# Fitting a nanobody to tRNA pseudouridine synthase C

This site on Comamonas tRNA pseudouridine synthase C poses a mixed chemical problem. Its helices and loops place hydrophobic side chains beside charged ones and exposed backbone, so a binder must cover greasy surface while leaving polar groups with partners.

Target sequence: MTDLPDRPCYTHPLEILWQDEDMVVVYKPAGWLVHRTPIARHETRFVLQTLRDQIGQHVWPVHRLDQGTCGVLVFALSKPACQKLAACFVDHTARKHYLALARGWLPDEVEVDYALKPDDAPEDAPAQSAQTTLRCLAHLEWPESYDKRHASTRISLVEALPKTGRRHQIRRHLKHESHPIIGDATHGKGPLNRWWAERIGLHRLWLHAHALEIPHPRTGEVMRFCADWRQLAHVPEVQQWQQLLAVPGWQATARGLPASCGLPLPQAV

Starting nanobody: QLQLVESGGGLVQAGGSMRLSCAASRNIITFELGWHRQAPGKQRELVAKIRILSADYADSVKGRFTISRDNTKNTVYLQMNSLKVEDTAVYYCAARKPSTNRYYWGQGTQVTVSS

A model of the two together, with the target as the first chain:
Amino acid sequence: MTDLPDRPCYTHPLEILWQDEDMVVVYKPAGWLVHRTPIARHETRFVLQTLRDQIGQHVWPVHRLDQGTCGVLVFALSKPACQKLAACFVDHTARKHYLALARGWLPDEVEVDYALKPDDAPEDAPAQSAQTTLRCLAHLEWPESYDKRHASTRISLVEALPKTGRRHQIRRHLKHESHPIIGDATHGKGPLNRWWAERIGLHRLWLHAHALEIPHPRTGEVMRFCADWRQLAHVPEVQQWQQLLAVPGWQATARGLPASCGLPLPQAV
Amino acid sequence: QLQLVESGGGLVQAGGSMRLSCAASRNIITFELGWHRQAPGKQRELVAKIRILSADYADSVKGRFTISRDNTKNTVYLQMNSLKVEDTAVYYCAARKPSTNRYYWGQGTQVTVSS
């Protein structure tokens, strides 16, 4: 789908996870952009435009997810709510929880404190502070060799907790740790992505914005929003995660999976 | 090294349903699994194939047939609904190892759809 689309807007309804007077929380599908930009004018799938049309009122973006990332996304329904919610992402009071599939087996926990440059920054521009906690939730040993040096191919189910919100932060931090995300066309390994696609039938970034904790913009009460897999059982990405996690051979770590969002659990040890 | 054994074939009236099963002799998680069929006087053709996260169907069976797999029982299934006389064929279970592109075949099971 590299040609200019013949329709500027896709009409698929979005799953609304929460709505009140001040905010609306949606499930963002993989492959959708959050909003139209000059670079992405050829795209037809925008969350902001679709949500605005679906609920019949103006919405303000307050944070973003990468085009390939699926999961929880928050919009404001007023300017004052927008200012309050956006501030929570800047001052790090928003707590973000992601799930990823990563190459290889990560250690139990890794704190990544590694500054990142914006993609278009001048060569001499300073990198910006960036911090992500990575926690290994489960290991899988796939019984085929990718690189012929090993009898098997390893992947991890990883929980990522970014403190900061730099562009592609989780993806770049996992690459920095030598554990790039499966299906990442930019920061991953193309031959490995194709190898996995051939075996499991998947051609997308395996990064899922699973949950978000954020103070309500009017009341200040900390709200928790999650992509509840029972509520979203009909959603293709959720079905794919469920099918992948049901593959025999997953070995859960002592951390286990977050149970509050209806995630299918690998067999616990 | 991999053996495949089909079951579940037989006679069925047009418009009816039938479920085929294929038991594998070992773990199947690394294989692309599928069903092929060969009607009298025709070439063997792909009916459906399945990987962990995706399935593909021949146009002639889309919407009527469903392929599925149970990796813990090393079994692949073909649910056939709204059967037509032209679905009459010997149905073969197949497994392809992507790393070598080697195919393994079952012995086949007869499906006969009567009008």

All structures and outcomes here are computed predictions, and none has been measured. Numbering runs sequentially along each chain, with no antibody scheme.

At the start, the binder's CDR1 loop lies against target Trp142 to Glu144 and Val247. CDR2 follows target Ala197 to Leu202, and CDR3 meets Glu198 and Arg199. Each round modifies the template, meaning the best design so far.

## Round 1: T30P+D56E

Binder Thr30 in CDR1 rests against target Trp142, Pro143 and Glu144, while Asp56 in CDR2 has no steady contact. If T30P+D56E is introduced, binding is predicted to improve, and both substitutions enter the template.

Pro30 keeps the Pro143 and Glu144 contacts, and Glu56 finds no lasting partner. Proline may stiffen CDR1 in a useful shape, but neither substitution is tested alone.

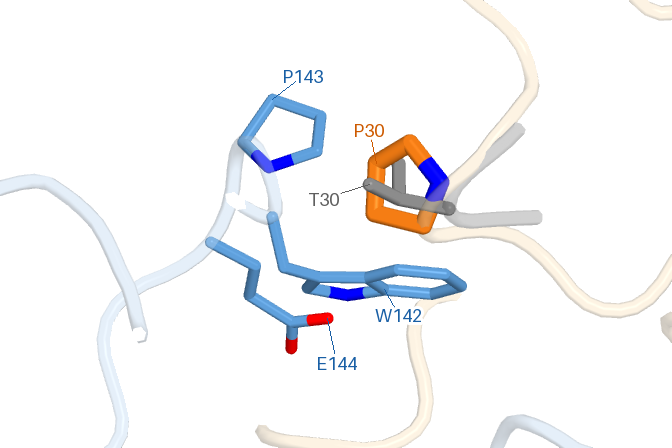
T30P beside target Trp142, Pro143 and Glu144, with the old side chain gray, the new one orange and target residues blue. Each close-up shows one of several predicted models, with close polar atoms joined by dashes; the text follows the consensus of the predictions, so the two can differ.

## Round 2: L53F+P98G

Binder Leu53 in CDR2 makes a backbone hydrogen bond with target Ile200 and nestles among Ile200, Leu202, Trp206, Gln240 and Gln243. Pro98 in CDR3 touches target Glu198 and Arg199. In this mutant, predicted binding is greatly diminished.

No reliable pose emerges. Phenylalanine may crowd the pocket, glycine may loosen CDR3, or both.

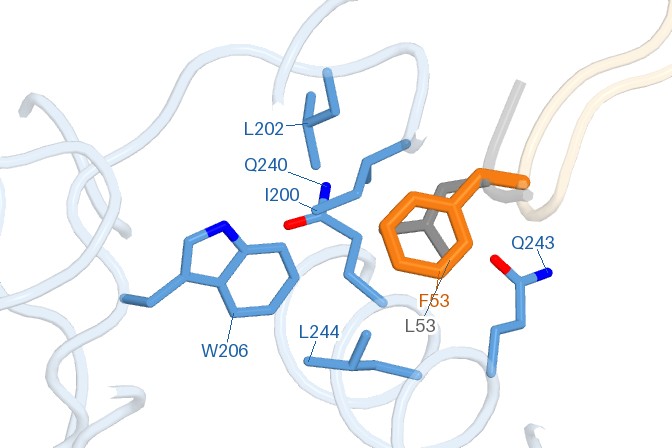
L53F among target Ile200, Leu202, Trp206, Gln240, Gln243 and Leu244.

## Round 3: R51N+L53S

Binder Arg51 in CDR2 hydrogen-bonds to the backbone of target Glu198 and touches Gly201, while Leu53 fills its pocket. Modelled binding strength for the variant seems far lower than for the template.

Its placement is uncertain. Both side chains shrink, plausibly sacrificing reach at position 51 and hydrophobic burial at 53.

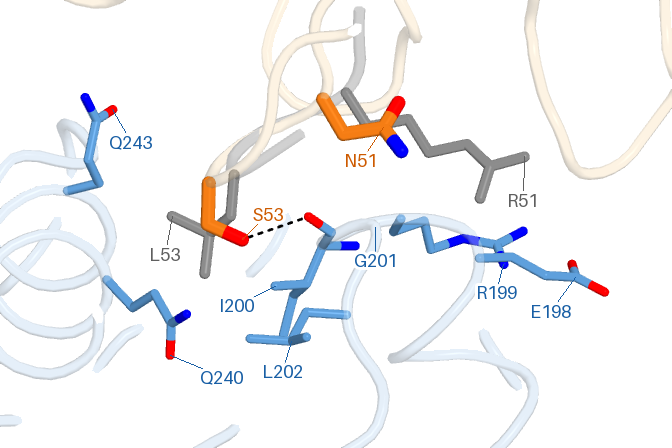
R51N and L53S near target Glu198 to Leu202, Gln240 and Gln243.

## Round 4: R51Y

Only binder Arg51 changes, where it meets target Glu198 and Gly201. As for R51Y, it is expected to bind more loosely than the template.

Tyr51 touches both residues but lacks the hydrogen bond, and binder Arg96 loses its salt bridge to Glu198. The ring may disturb the polar arrangement around that glutamate.

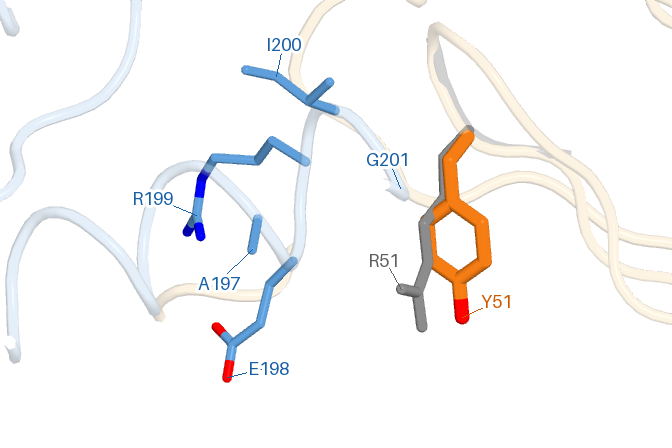
R51Y alongside target Ala197 to Gly201.

## Round 5: S54L

Binder Ser54 in CDR2 sits against target Gly201 and hydrogen-bonds to its backbone. Basically, S54L pushes predicted binding sharply downward.

The variant has no dependable pose. Leucine lacks the hydroxyl and probably needs more room than this close approach allows.

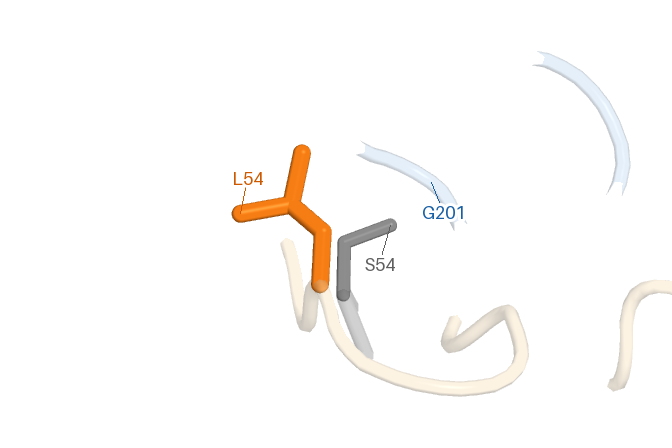
S54L next to target Gly201.

## Round 6: R51M

Methionine replaces binder Arg51, the hydrogen-bond donor to the backbone of target Glu198. R51M versus the template in computed binding: a large advantage to the template.

Met51 touches target Glu198, Ile200 and Gly201 without that bond. Binder Arg96 loses its salt bridge, and Leu53 loses contact with target Gln243. These losses may contribute, though they do not readily explain the size of the drop.

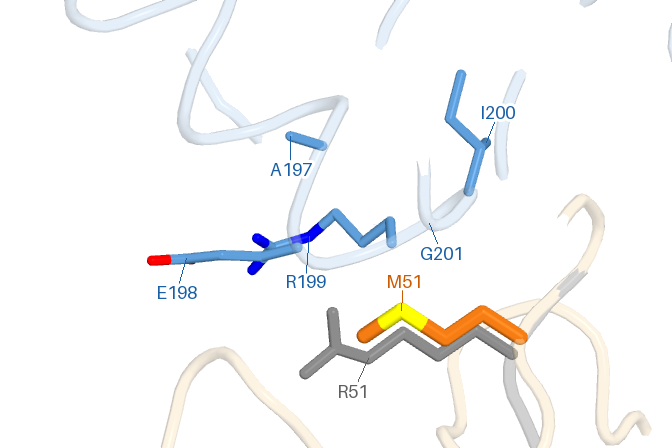
R51M alongside target Ala197 to Gly201.

## Round 7: S54I+S99E

Binder Ser54 bonds to target Gly201, while Ser99 in CDR3 only grazes target Glu144 and Arg199. If both substitutions are introduced, binding is predicted to weaken greatly.

No clear pose results. Isoleucine may repeat leucine's crowding at position 54, although a new negative charge near Glu144 could also hurt.

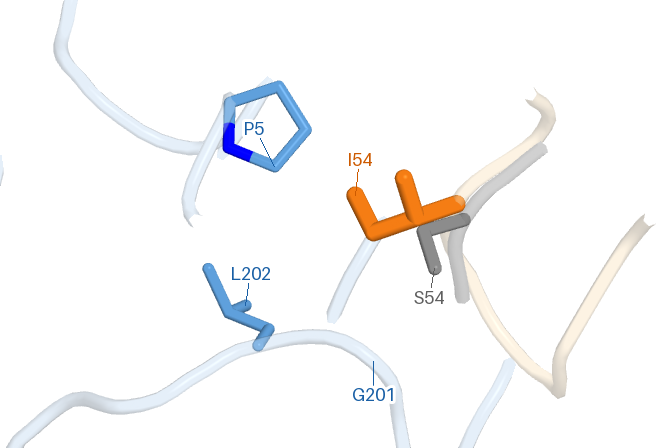
S54I with target Pro5, Gly201 and Leu202.

## Round 8: E32N+R51L

Binder Glu32 in CDR1 has no stable target contact, and Arg51 holds the backbone of target Glu198. In the double mutant, predicted binding is roughly preserved, and the template stays unchanged.

Asn32 brushes target Glu198 and Arg199, Leu51 touches only Gly201, and the salt bridge from binder Arg96 disappears. Neither that bridge nor Arg51 is therefore indispensable. Removing the binder's negative charge near Glu198 may offset their loss, but the pair cannot establish this.

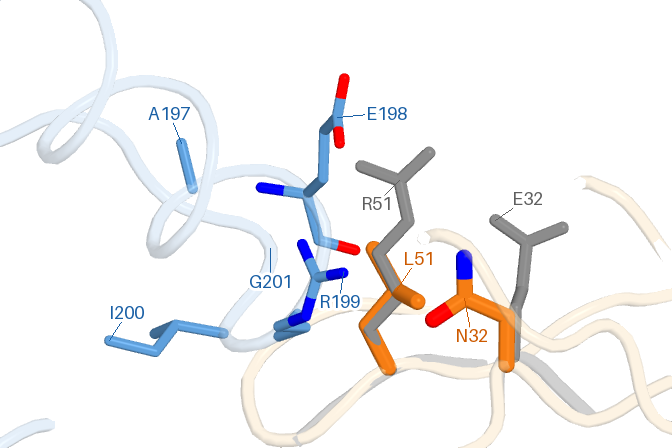
E32N and R51L near target Ala197 to Gly201.

## Round 9: L53Y

Binder Leu53 occupies the pocket lined by target Ile200, Leu202 and Trp206. Computed binding strength for L53Y is far below the template's.

The variant cannot be placed with confidence. A rigid ring with a hydroxyl probably fits poorly where a branched aliphatic chain sat.

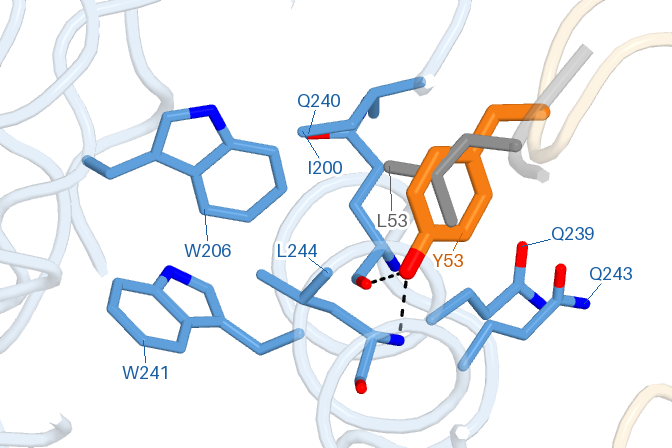
L53Y amid target Ile200, Trp206, Gln240, Gln243 and their neighbours.

## Round 10: I29V

Binder Ile29 in CDR1 covers target Trp142, Pro143, Val247 and Pro248. With I29V, the binder is predicted to hold the target more tightly, and this becomes the template.

Val29 retains all but the Pro143 contact, and binder Ser99 gains a backbone hydrogen bond to target Glu144. Trimming one carbon may let the loops settle closer while keeping the hydrophobic patch covered.

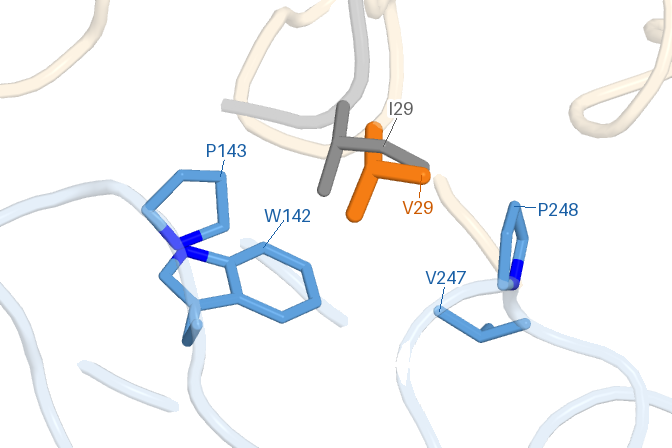
I29V against target Trp142, Pro143, Val247 and Pro248.

## Round 11: I52D

Binder Ile52 in CDR2 contacts target Trp142, Ile200 and Val247, and its backbone pairs with those of Arg199 and Ile200. In short, I52D drives modelled binding steeply down.

There is no trustworthy pose. Burying a carboxylate among these nonpolar groups is probably costly and may disrupt the backbone pairing.

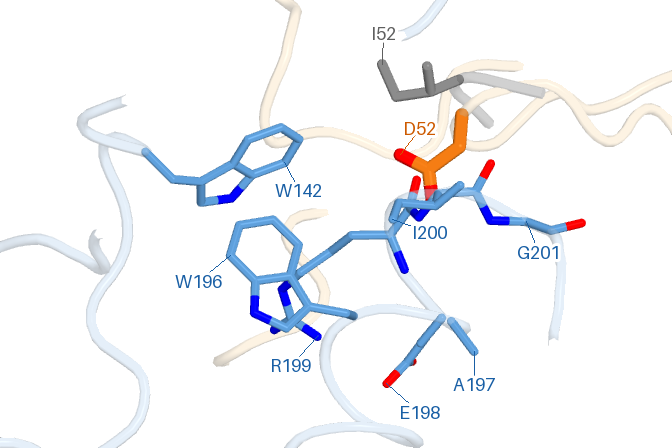
I52D, laid onto the earlier design's pose, with target Trp142 and Trp196 to Gly201.

## Round 12: K97S

Binder Lys97 in CDR3 makes no persistent target contact. K97S versus the template in predicted binding: about a tie, so Lys97 stays.

Ser97 also lacks a steady partner, suggesting that this side chain matters little. A new hydrogen bond from binder Ser99 to target Arg199 brings no evident benefit.

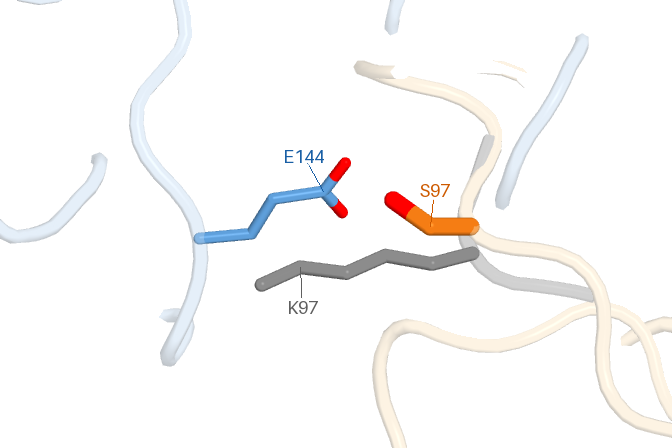
K97S with target Glu144.

## Round 13: L53H

Binder Leu53 lies between target Ile200, Leu202 and Trp206 and the helical Gln240 and Gln243. If histidine takes its place, binding is expected to weaken severely.

The pose is again unresolved. Like tyrosine, histidine is flat and partly polar, so the pocket seems to prefer leucine's shape and hydrophobicity.

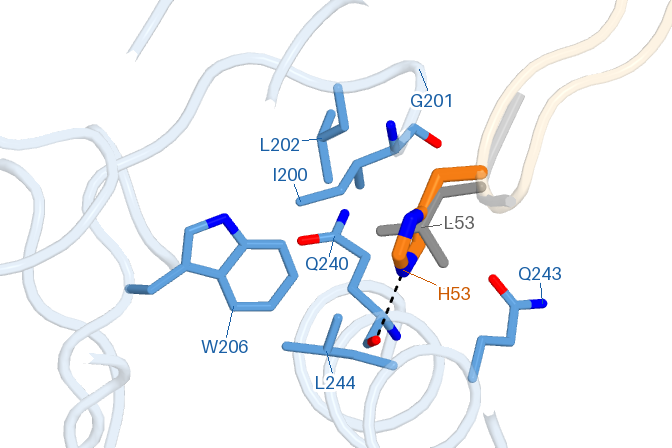
L53H among target Ile200 to Leu202, Trp206, Gln240, Gln243 and Leu244.

## Round 14: E32I

Binder Glu32 still has no steady partner on the target. In the E32I mutant, predicted binding is enhanced, and Ile32 joins the template.

Ile32 leans on target Glu198, while binder Arg51 gains a salt bridge to that glutamate and contacts with Arg199 and Ile200. The old carboxylate may have repelled Glu198 or competed for Arg51, which fits the compensation proposed in round 8.

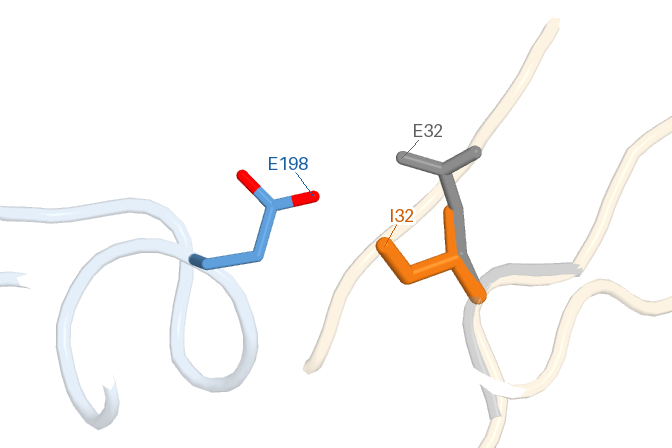
E32I beside target Glu198.

## Round 15: N27P+R51Y

Binder Asn27 in CDR1 skims target Pro143, and Arg51 now engages both the backbone and the charge of target Glu198. Predicted binding strength for this variant is much lower than for the template.

Pro27 makes no steady contact. Tyr51 lies along target Glu198 to Gly201 without either polar bond, and binder Ile32 loses Glu198. Round 4 makes tyrosine a likely contributor, though proline may add to the cost.

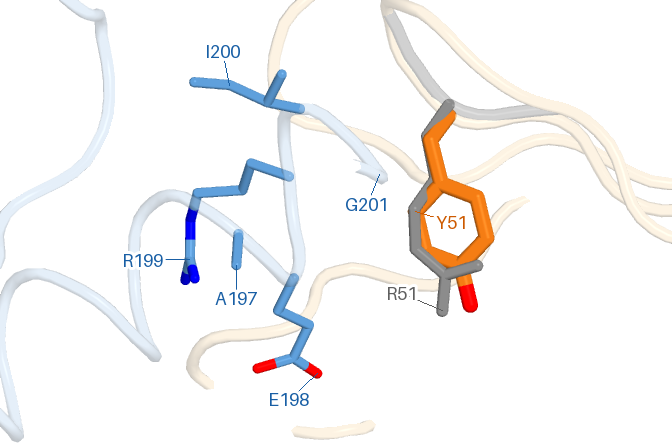
R51Y with target Ala197 to Gly201.

## Round 16: R51E+L53Y

Binder Arg51 pairs with target Glu198, and Leu53 sits in the pocket by target Trp206. With R51E+L53Y, the nanobody is modelled to bind far more loosely.

No convincing pose appears. Tyrosine at 53 is already damaging alone, so any added repulsion between Glu51 and Glu198 remains conjecture.

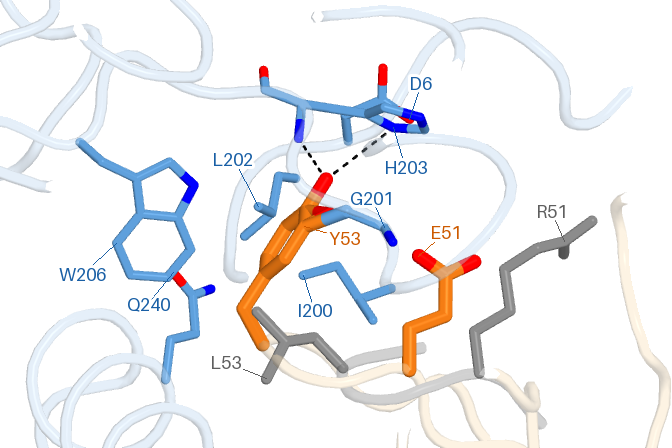
R51E and L53Y near target Ile200 to His203, Trp206 and Gln240.

## Round 17: P98R

Binder Pro98 in CDR3 now rests on target Arg199. In effect, P98R sends predicted binding far downward, and the template stands.

Arg98 touches Arg199 and forms a salt bridge with target Glu198, but binder Arg96 loses its own bridge and Ile32 loses its contact there. The new arginine seems to displace existing partners, and losing proline may also loosen the loop.

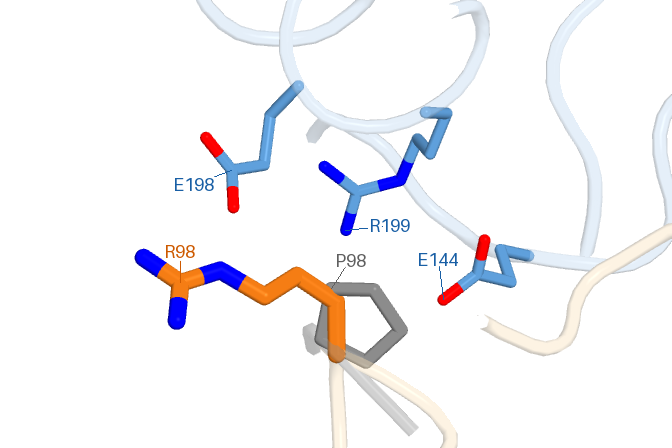
P98R with target Glu144, Glu198 and Arg199.

## The resulting design: I29V+T30P+E32I+D56E

The best design overall carries the substitutions from rounds 1, 10 and 14. It is predicted to bind far better than the starting nanobody, with a confidently modelled interface.

Final sequence: QLQLVESGGGLVQAGGSMRLSCAASRNIVPFILGWHRQAPGKQRELVAKIRILSAEYADSVKGRFTISRDNTKNTVYLQMNSLKVEDTAVYYCAARKPSTNRYYWGQGTQVTVSS

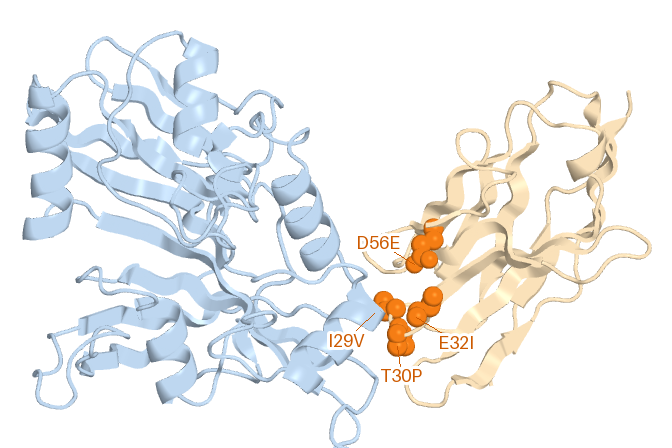
The final complex, with the target pale blue, the binder pale orange and side chains that differ from the start as orange spheres.

## What this target wants

The predictions favor a CDR2 that pairs backbone to backbone with target Arg199 and Ile200. It works best with hydrophobic Ile52, aliphatic Leu53 in the pocket by target Trp206, and small, hydrogen-bonding Ser54 against target Gly201.

Around target Glu198, they favor positive Arg51 and Arg96 on the binder, with nonpolar Ile32 alongside and Pro98 retained. In CDR1, compact Val29 suits the target patch of Trp142, Val247 and Pro248, while Pro30 is supported only together with Glu56.

They disfavor aspartate at binder position 52, aromatic rings at 53, bulky side chains at 54, glutamate at 32, and tyrosine or methionine at 51. They also warn against arginine at 98, where a new salt bridge comes at the expense of existing contacts.